# Mutating a minibinder against a DNA repair methyltransferase

The starting design is a 78-residue helical minibinder, and modelling finds no reliable way to seat it on its target, the methylated-DNA--[protein]-cysteine S-methyltransferase from Paraliobacillus. All structures and binding effects here are computed, and would need experiments to confirm them.

Target sequence: MEKLLYYDYLIKNDYTFLLVSSDKGLCYIGLFNTDKIFWNKWKNRYYPTYILKHDLTRVAAYKHELNAYLNGETTSLAIPLDLLGTNFQREVWHALQSIPYGETTSYSAVAEQINRPKAVRAVANAIAKNPLLIVVPCHRIISKTGNLTGFRSGLALKKWLLELESKKYTKSNEI

Starting binder sequence: MKLFNLKGLSEKNKKDILELEKLMSGEKKNPPPLKEAEKRAERFYELALKAGGKDPNFGEYEHAAFFYYAIVAARRAQ

Structure prediction before any mutation:
């Protein structure tokens, strides 16, 4: 069996998203150039011997779903995931997936949700290592004071995603 | 600073990789035209397939294709 990862790019405004899929599903979403060090570390850790294949068909459905989200056309994403990480990391990322579109919560609230209220720093570290931007919604975590803090792919992207989700609710009143 | 080892590459491949390094660093702002970027991406991809993992330049071919396909995607979005 060939050991392949399939990739394509999604361009939105000034952002170039790298989308990577295994045979199990979408396994990586990040900003192509911005996240290149994180991408290289992730690939070498989880798929060191896999060859990268540029493939427009394998990721096309995922790309379509993500493009609809980035255009503000949908509030949900039904994408099969190949979510690789430690057991603790996956507990944290699953908790992030429960945060509804357009809502935010805090690092300490996530720690409480996974029954580890004293592990807030470890939760923040797991959130920073999220391999799947958007579909694992780490952008929905903000400080209790409402400040945008810590985001691997830059605070500008985090702000844009939060504004996109807020405009969806606000724009329904403008028609 | 340097993403690529140029040792053993043809002069054509060396030139295209050096241009890529300047584009990714921001030293060069104007990417090649879409058709040229596609041609380069496809050439480096085929070189990676032909070389296989034992070739000392395999990593360079694979990474060059990877980055040129990003340029292709950006050009097609315009």
């Amino acid at each position: 069996m060939e050991k392949l990862l399939y990739y394509d790019y999604l361009i939105k405004n000034d952002y170039t998203f790298l989308l990577v899929s295994s045979d199990k599903g979408l396994c990586y979403i990040g900003l192509f150039n911005t996240d290149k060090i994180f991408w290289n570390k992730w690939k070498n850790r989880y798929y060191p011997t896999y060859i990268l294949k540029h493939d427009l068909t394998r990721v096309a459905a995922y790309k379509h779903e993500l493009n609809a989200y980035l255009n503000g056309e949908t509030t949900s994403l039904a994408i099969p995931l190949d979510l690789l990480g430690t057991n603790f990391q996956r507990e944290v990322w699953h908790a992030l997936q429960s945060i509804p579109y357009g809502e935010t919560t805090s690092y300490s609230a996530v720690a409480e949700q996974i029954n580890r209220p004293k592990a807030v720093r470890a939760v923040a570290n797991a959130i920073a290592k999220n391999p799947l931007l958007i579909v694992v919604p780490c952008h929905r975590i903000i400080s209790k004071t409402g400040n945008l803090t810590g985001f691997r792919s830059g605070l500008a992207l985090k702000k844009w995603l939060l504004e996109l989700e807020s405009k969806k609710y606000t724009k329904s009143n403008e028609i | 600073m340097k993403l690529f080892n140029l040792k053993g590459l043809s002069e054509k491949n060396k030139k295209d990789i050096l241009e890529l390094e300047k584009l990714m660093s921001g030293e060069k702002k104007n990417p090649p035209p879409l058709k040229e970027a596609e041609k380069r991406a496809e050439r480096f991809y085929e070189l990676a397939l032909k070389a296989g993992g034992k070739d000392p330049n395999f990593g360079e071919y694979e990474h060059a294709a990877f980055f040129y396909y990003a340029i292709v995607a950006a050009r097609r979005a315009q």

Each mutant is made from the best design so far, the current lead, and compared with it.

## F to I at position 66, A to W at position 74

This double mutant is predicted to bind worse than the start. Both mutations sit in helix 3, but neither design docks convincingly, so contacts cannot explain the difference.

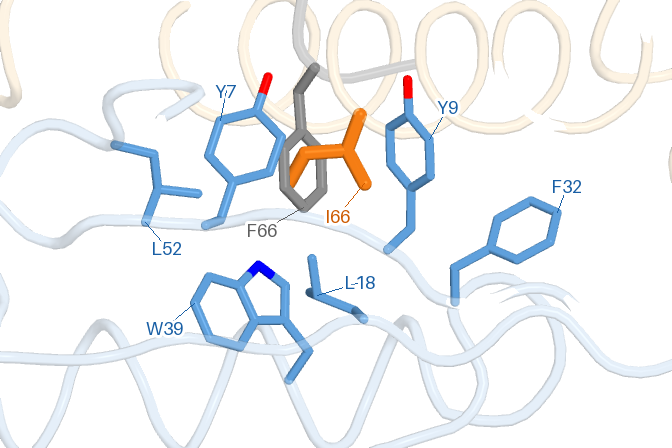
F to I at position 66, with the old side chain in gray, the new one in orange, and target residues including Y7, L18 and W39 in blue. Throughout, dashed lines are the polar contacts of just the one model drawn; the discussion ignores those that don't recur across predictions.

## F to L at position 66, Y to F at position 69

Predicted affinity hardly moves with this pair. Trading one ring for a leucine and removing a hydroxyl from another leaves the binder's placement unresolved.

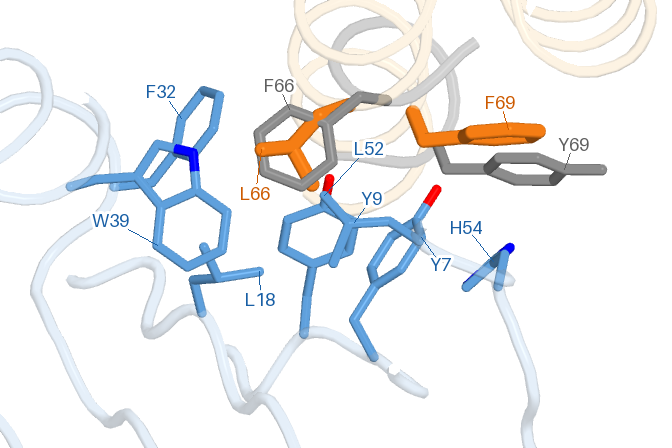
F to L at position 66 and Y to F at position 69, with target Y7, W39 and H54.

## F to M at position 66

Methionine is predicted to bind far better, and this mutant becomes the current lead. The binder now has a defined seat: M66 nestles among target Y7, L18, F32, W39 and L52, and its backbone hydrogen bonds to target Y9. A flexible, unbranched side chain probably fits this hydrophobic pocket more easily than a rigid ring.

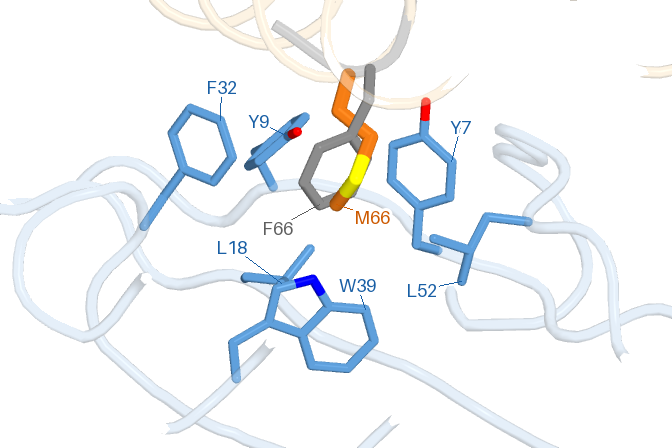
F to M at position 66, with target Y7, L18, F32, W39 and L52.

## M to W at position 66

With tryptophan here, predicted affinity decreases sharply. The well-defined fit around methionine gives way to an uncertain placement, again suggesting that the pocket cannot easily take a bulky aromatic.

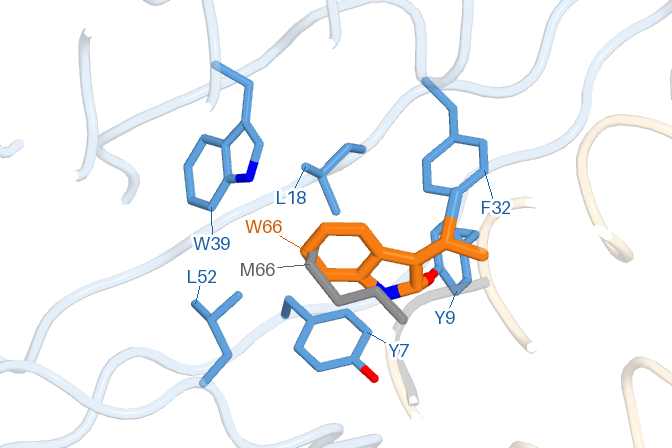
M to W at position 66, with target Y7, L18 and W39.

## G to S at position 53, A to S at position 65

Together these serines are predicted to strengthen binding, and both are carried forward. In a binder loop, S53 grazes target P48 and T49, where glycine had no lasting contact. S65 brushes target Y7 just as alanine did, while binder Y69 loses its contact with that residue. These small shifts do not clearly explain the gain, and neither mutation can be credited alone.

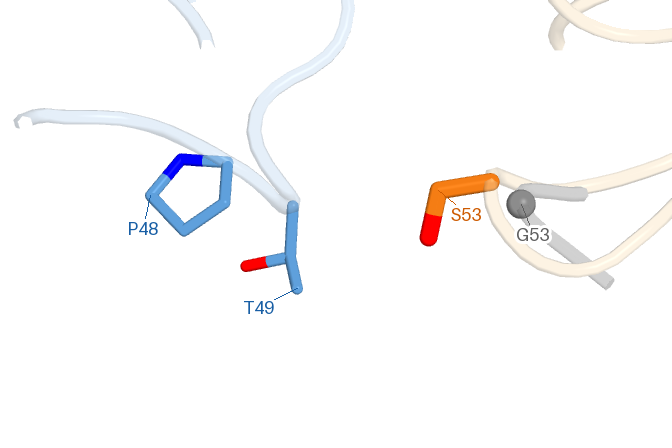
G to S at position 53, with target P48 and T49.

## E to W at position 62

This helix 3 mutant is expected to be a much weaker binder. E62 rests against target strand residue L52 and hydrogen bonds to its backbone, whereas the mutant has no dependable placement. Bulk and the loss of that bond may both contribute.

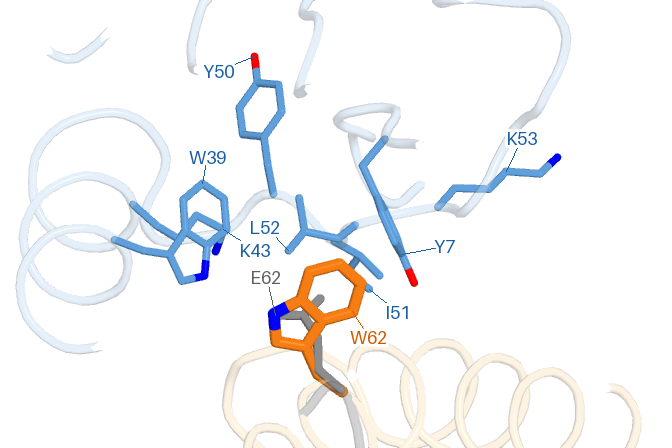
E to W at position 62, overlaid on the earlier design's pose, with target Y50, I51 and L52.

## D to E at position 55, F to A at position 67

The pair performs about the same in silico and is not kept. Loop position 55 makes no persistent contact with either acid. At position 67, alanine still touches target F32 but loses N33. Binder M24 picks up target N33, and binder H63 reaches target F32 and K36, perhaps compensating for the missing ring.

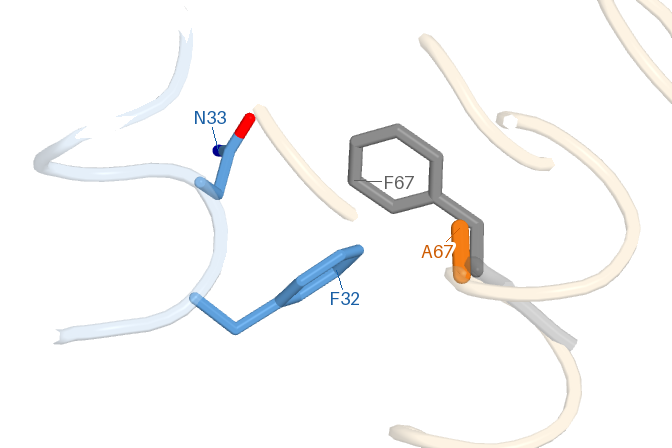
F to A at position 67, with target F32 and N33.

## E to P at position 62

Proline is predicted to weaken binding greatly, and the binder no longer docks reliably. Its side chain cannot replace glutamate's hydrogen bond to target L52, and it may also distort helix 3.

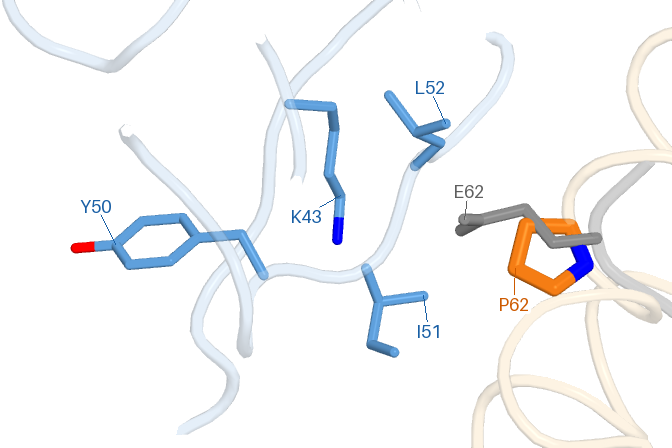
E to P at position 62, with target K43, Y50, I51 and L52.

## Y to F at position 69

Removing this hydroxyl leaves predicted affinity essentially unchanged. Either ring lies against target H54, so the hydroxyl appears dispensable. The current lead retains tyrosine.

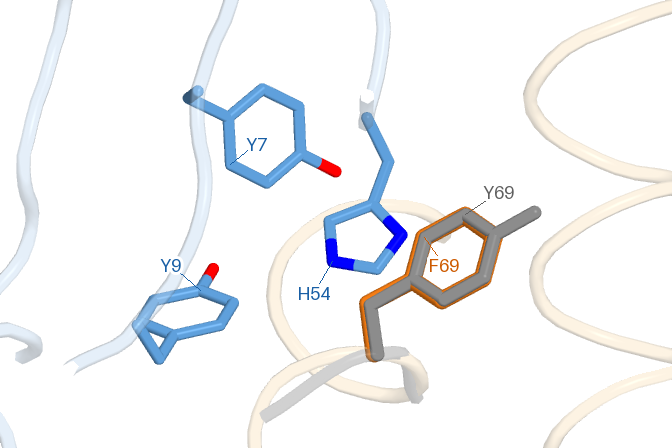
Y to F at position 69, with target Y7, Y9 and H54.

## A to K at position 73

The lysine mutant underperforms badly in silico. Like alanine, it contacts target Y9 and I11 from helix 3. It adds a salt bridge to target D8, and binder E62 gains one with target K43, but the lysine also lies near the positive charge of target K63. Repulsion, or crowding at a hydrophobic spot, may outweigh those gains.

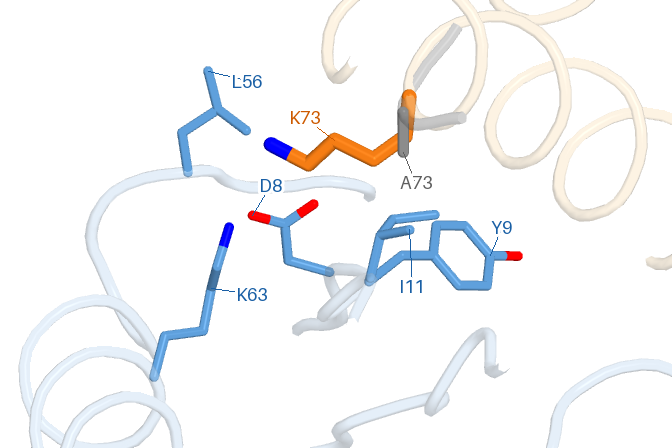
A to K at position 73, with target D8, Y9, I11 and K63.

## E to N at position 62

Predicted affinity increases with asparagine, which joins the current lead. Where glutamate engaged only target L52, N62 hydrogen bonds to the backbone of target Y50 and L52 and lies against I51 and L52. An amide can both donate and accept hydrogen bonds, which likely suits an exposed strand edge.

Elsewhere, binder L3 gains target N40, and binder M24 gains target F32 and a backbone hydrogen bond to N33. Binder M66, F67 and A73 let go of target F32, N33 and I11, respectively.

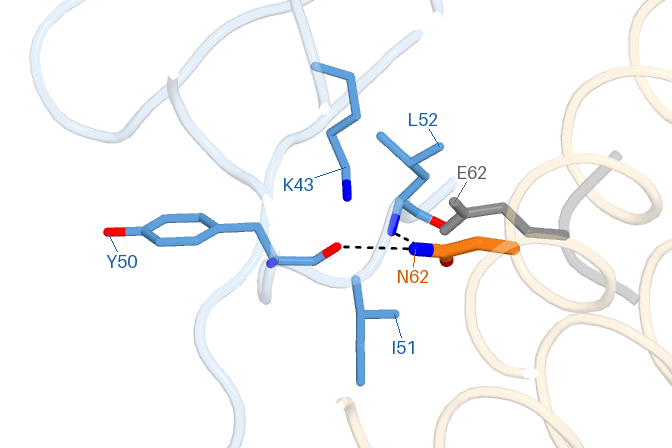
E to N at position 62, with target Y50, I51 and L52.

## M to F at position 24, M to L at position 66

This mutant is predicted to bind about as well as the current lead, which stays in place. In helix 1, F24 preserves methionine's contacts with target F32 and N33. L66 occupies the same pocket as M66 and also reaches target F32. Leucine thus seems acceptable in this setting, although the earlier mutant containing it did not improve the start.

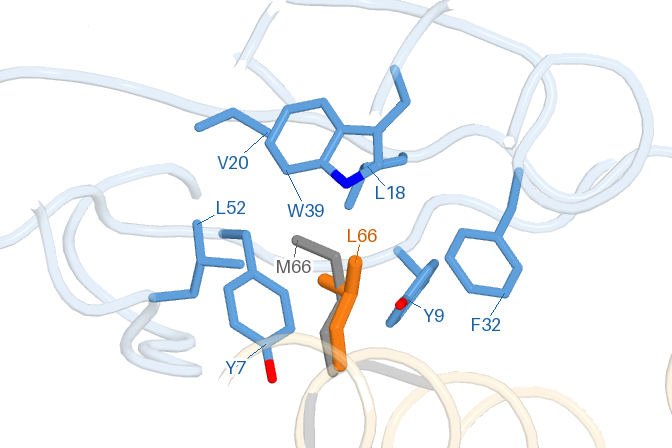
M to L at position 66, with target Y7, L18, F32 and W39.

## L to I at position 3

Isoleucine makes no appreciable difference to predicted binding. This loop residue swaps target N40 for I37 on the same helix, apparently an even trade.

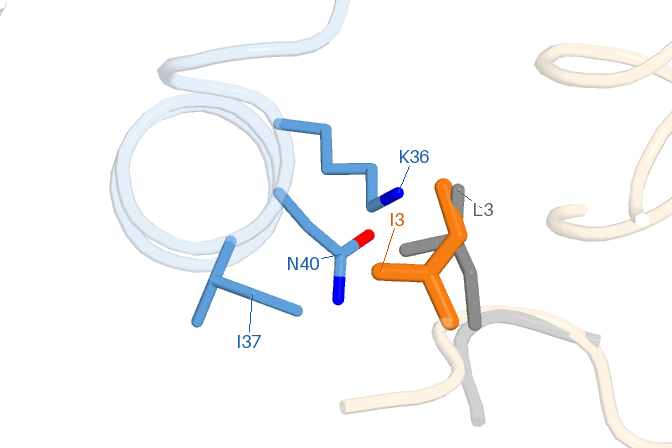
L to I at position 3, with target K36, I37 and N40.

## G to K at position 52

In silico, this loop mutant is level with the current lead. Lysine turns a glancing contact with target E2 into a salt bridge. Binder L49 also reaches target E2, while binder M24 loses target F32. The bridge may add little because water competes for such charges.

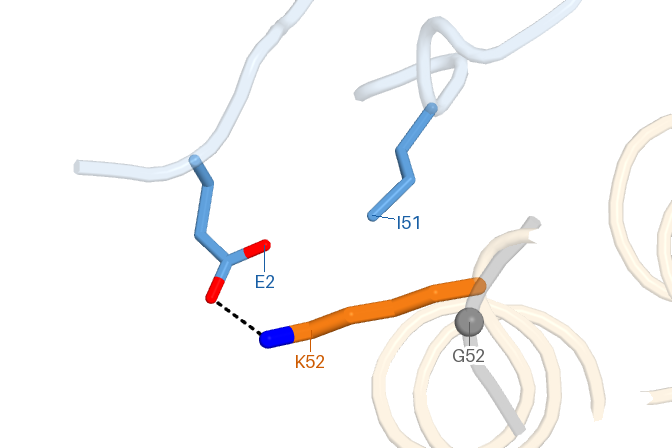
G to K at position 52, with target E2 and I51.

## N to A at position 62

Alanine here is predicted to bind far worse. The hydrogen bonds to target Y50 and L52 disappear, and the methyl group makes no sustained contact. Binder L3 and M24 also lose the contacts that arrived with asparagine, suggesting that N62 anchors the wider interface.

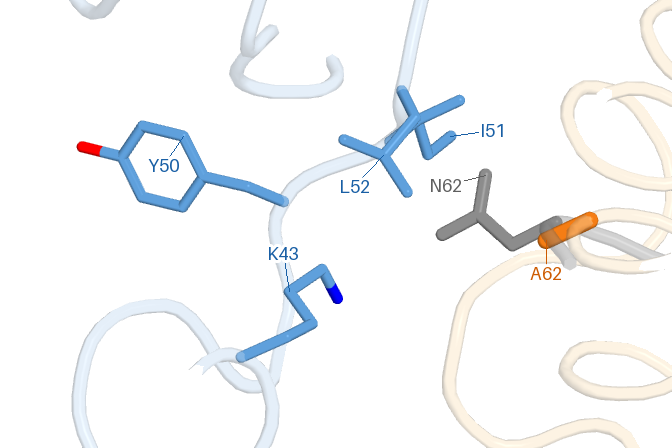
N to A at position 62, with target Y50, I51 and L52.

## F to E at position 58, M to L at position 66

This combination is expected to be a weaker binder. In helix 3, F58 covers target T49, Y50 and I51, but glutamate retains only I51. L66 loses target L52, and binder L3, M24 and L49 shed contacts too. Since leucine was tolerated alongside F24, the lost ring is the likelier cause, though it is not tested alone.

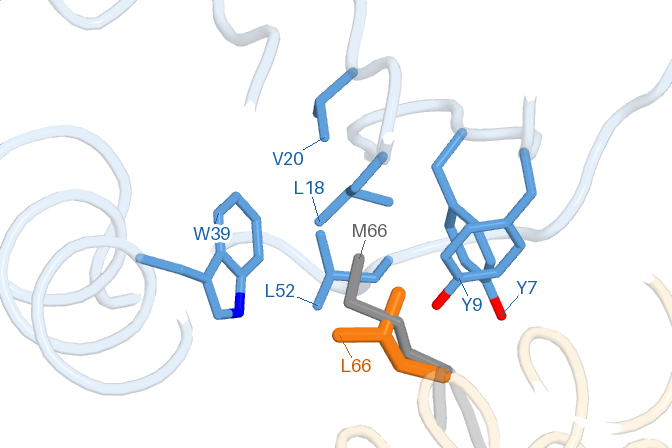
M to L at position 66, with target Y7, L18, W39 and L52.

## L to I at position 49

Predicted affinity holds steady with this helix 2 mutation. Both isomers touch target I51, so the position of the branch seems to matter little.

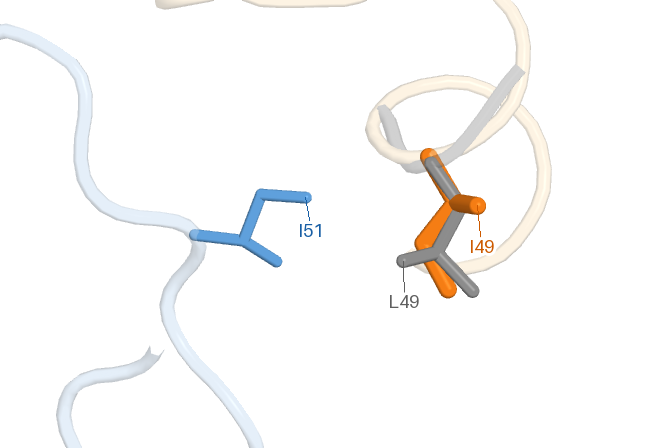
L to I at position 49, with target I51.

## Y to A at position 69, A to G at position 73

Shrinking both side chains is predicted to weaken binding substantially. A69 still meets target Y7 and H54, but has less surface to offer. G73 gives up target Y9 and only skims I11, while binder M24 shifts its packing from target F32 and N33 to K36. Thinner packing and a more flexible helix could both contribute.

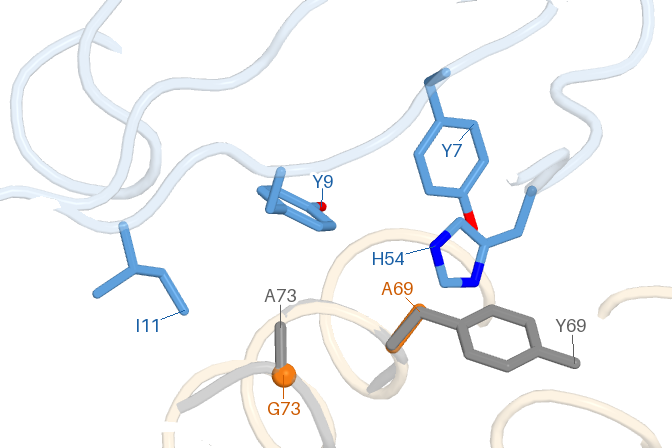
Y to A at position 69 and A to G at position 73, with target Y7, Y9, I11 and H54.

## What this target wants from a binder

The best design carries S53, N62, S65 and M66, and is predicted to bind far better than the start, with a confidently modelled interface.

Final sequence: MKLFNLKGLSEKNKKDILELEKLMSGEKKNPPPLKEAEKRAERFYELALKAGSKDPNFGEYNHASMFYYAIVAARRAQ

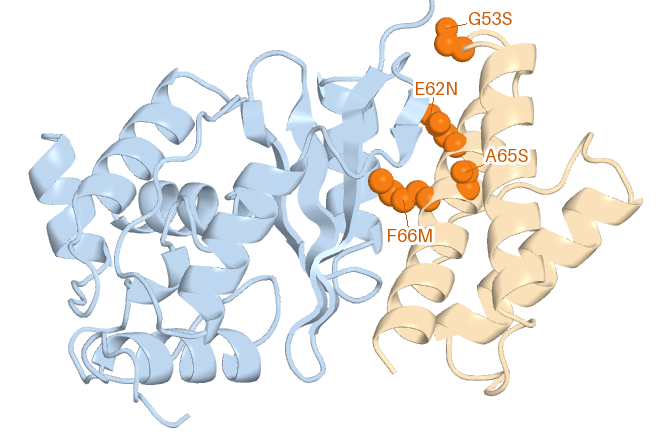
The final complex, with the target in pale blue, the binder in pale orange, and side chains that differ from the start as orange spheres.

The predictions favor an interface built on binder helix 3. Position 66 wants a flexible hydrophobic side chain for the pocket of target Y7, L18, W39 and L52: methionine has the best support, and leucine depends on context. Position 62 wants a compact amide that hydrogen bonds to the target backbone at Y50 and L52. Rings at binder positions 58 and 69 and alanine at 73 also look useful, though that evidence comes largely from double mutants. The serines at 53 and 65 are supported only as a pair.

Binder positions 3, 24, 49, 52, 55 and 67 appear more forgiving. The predictions argue against aromatics at 66, against tryptophan, proline or alanine at 62, and against lysine at 73, even though it adds a salt bridge.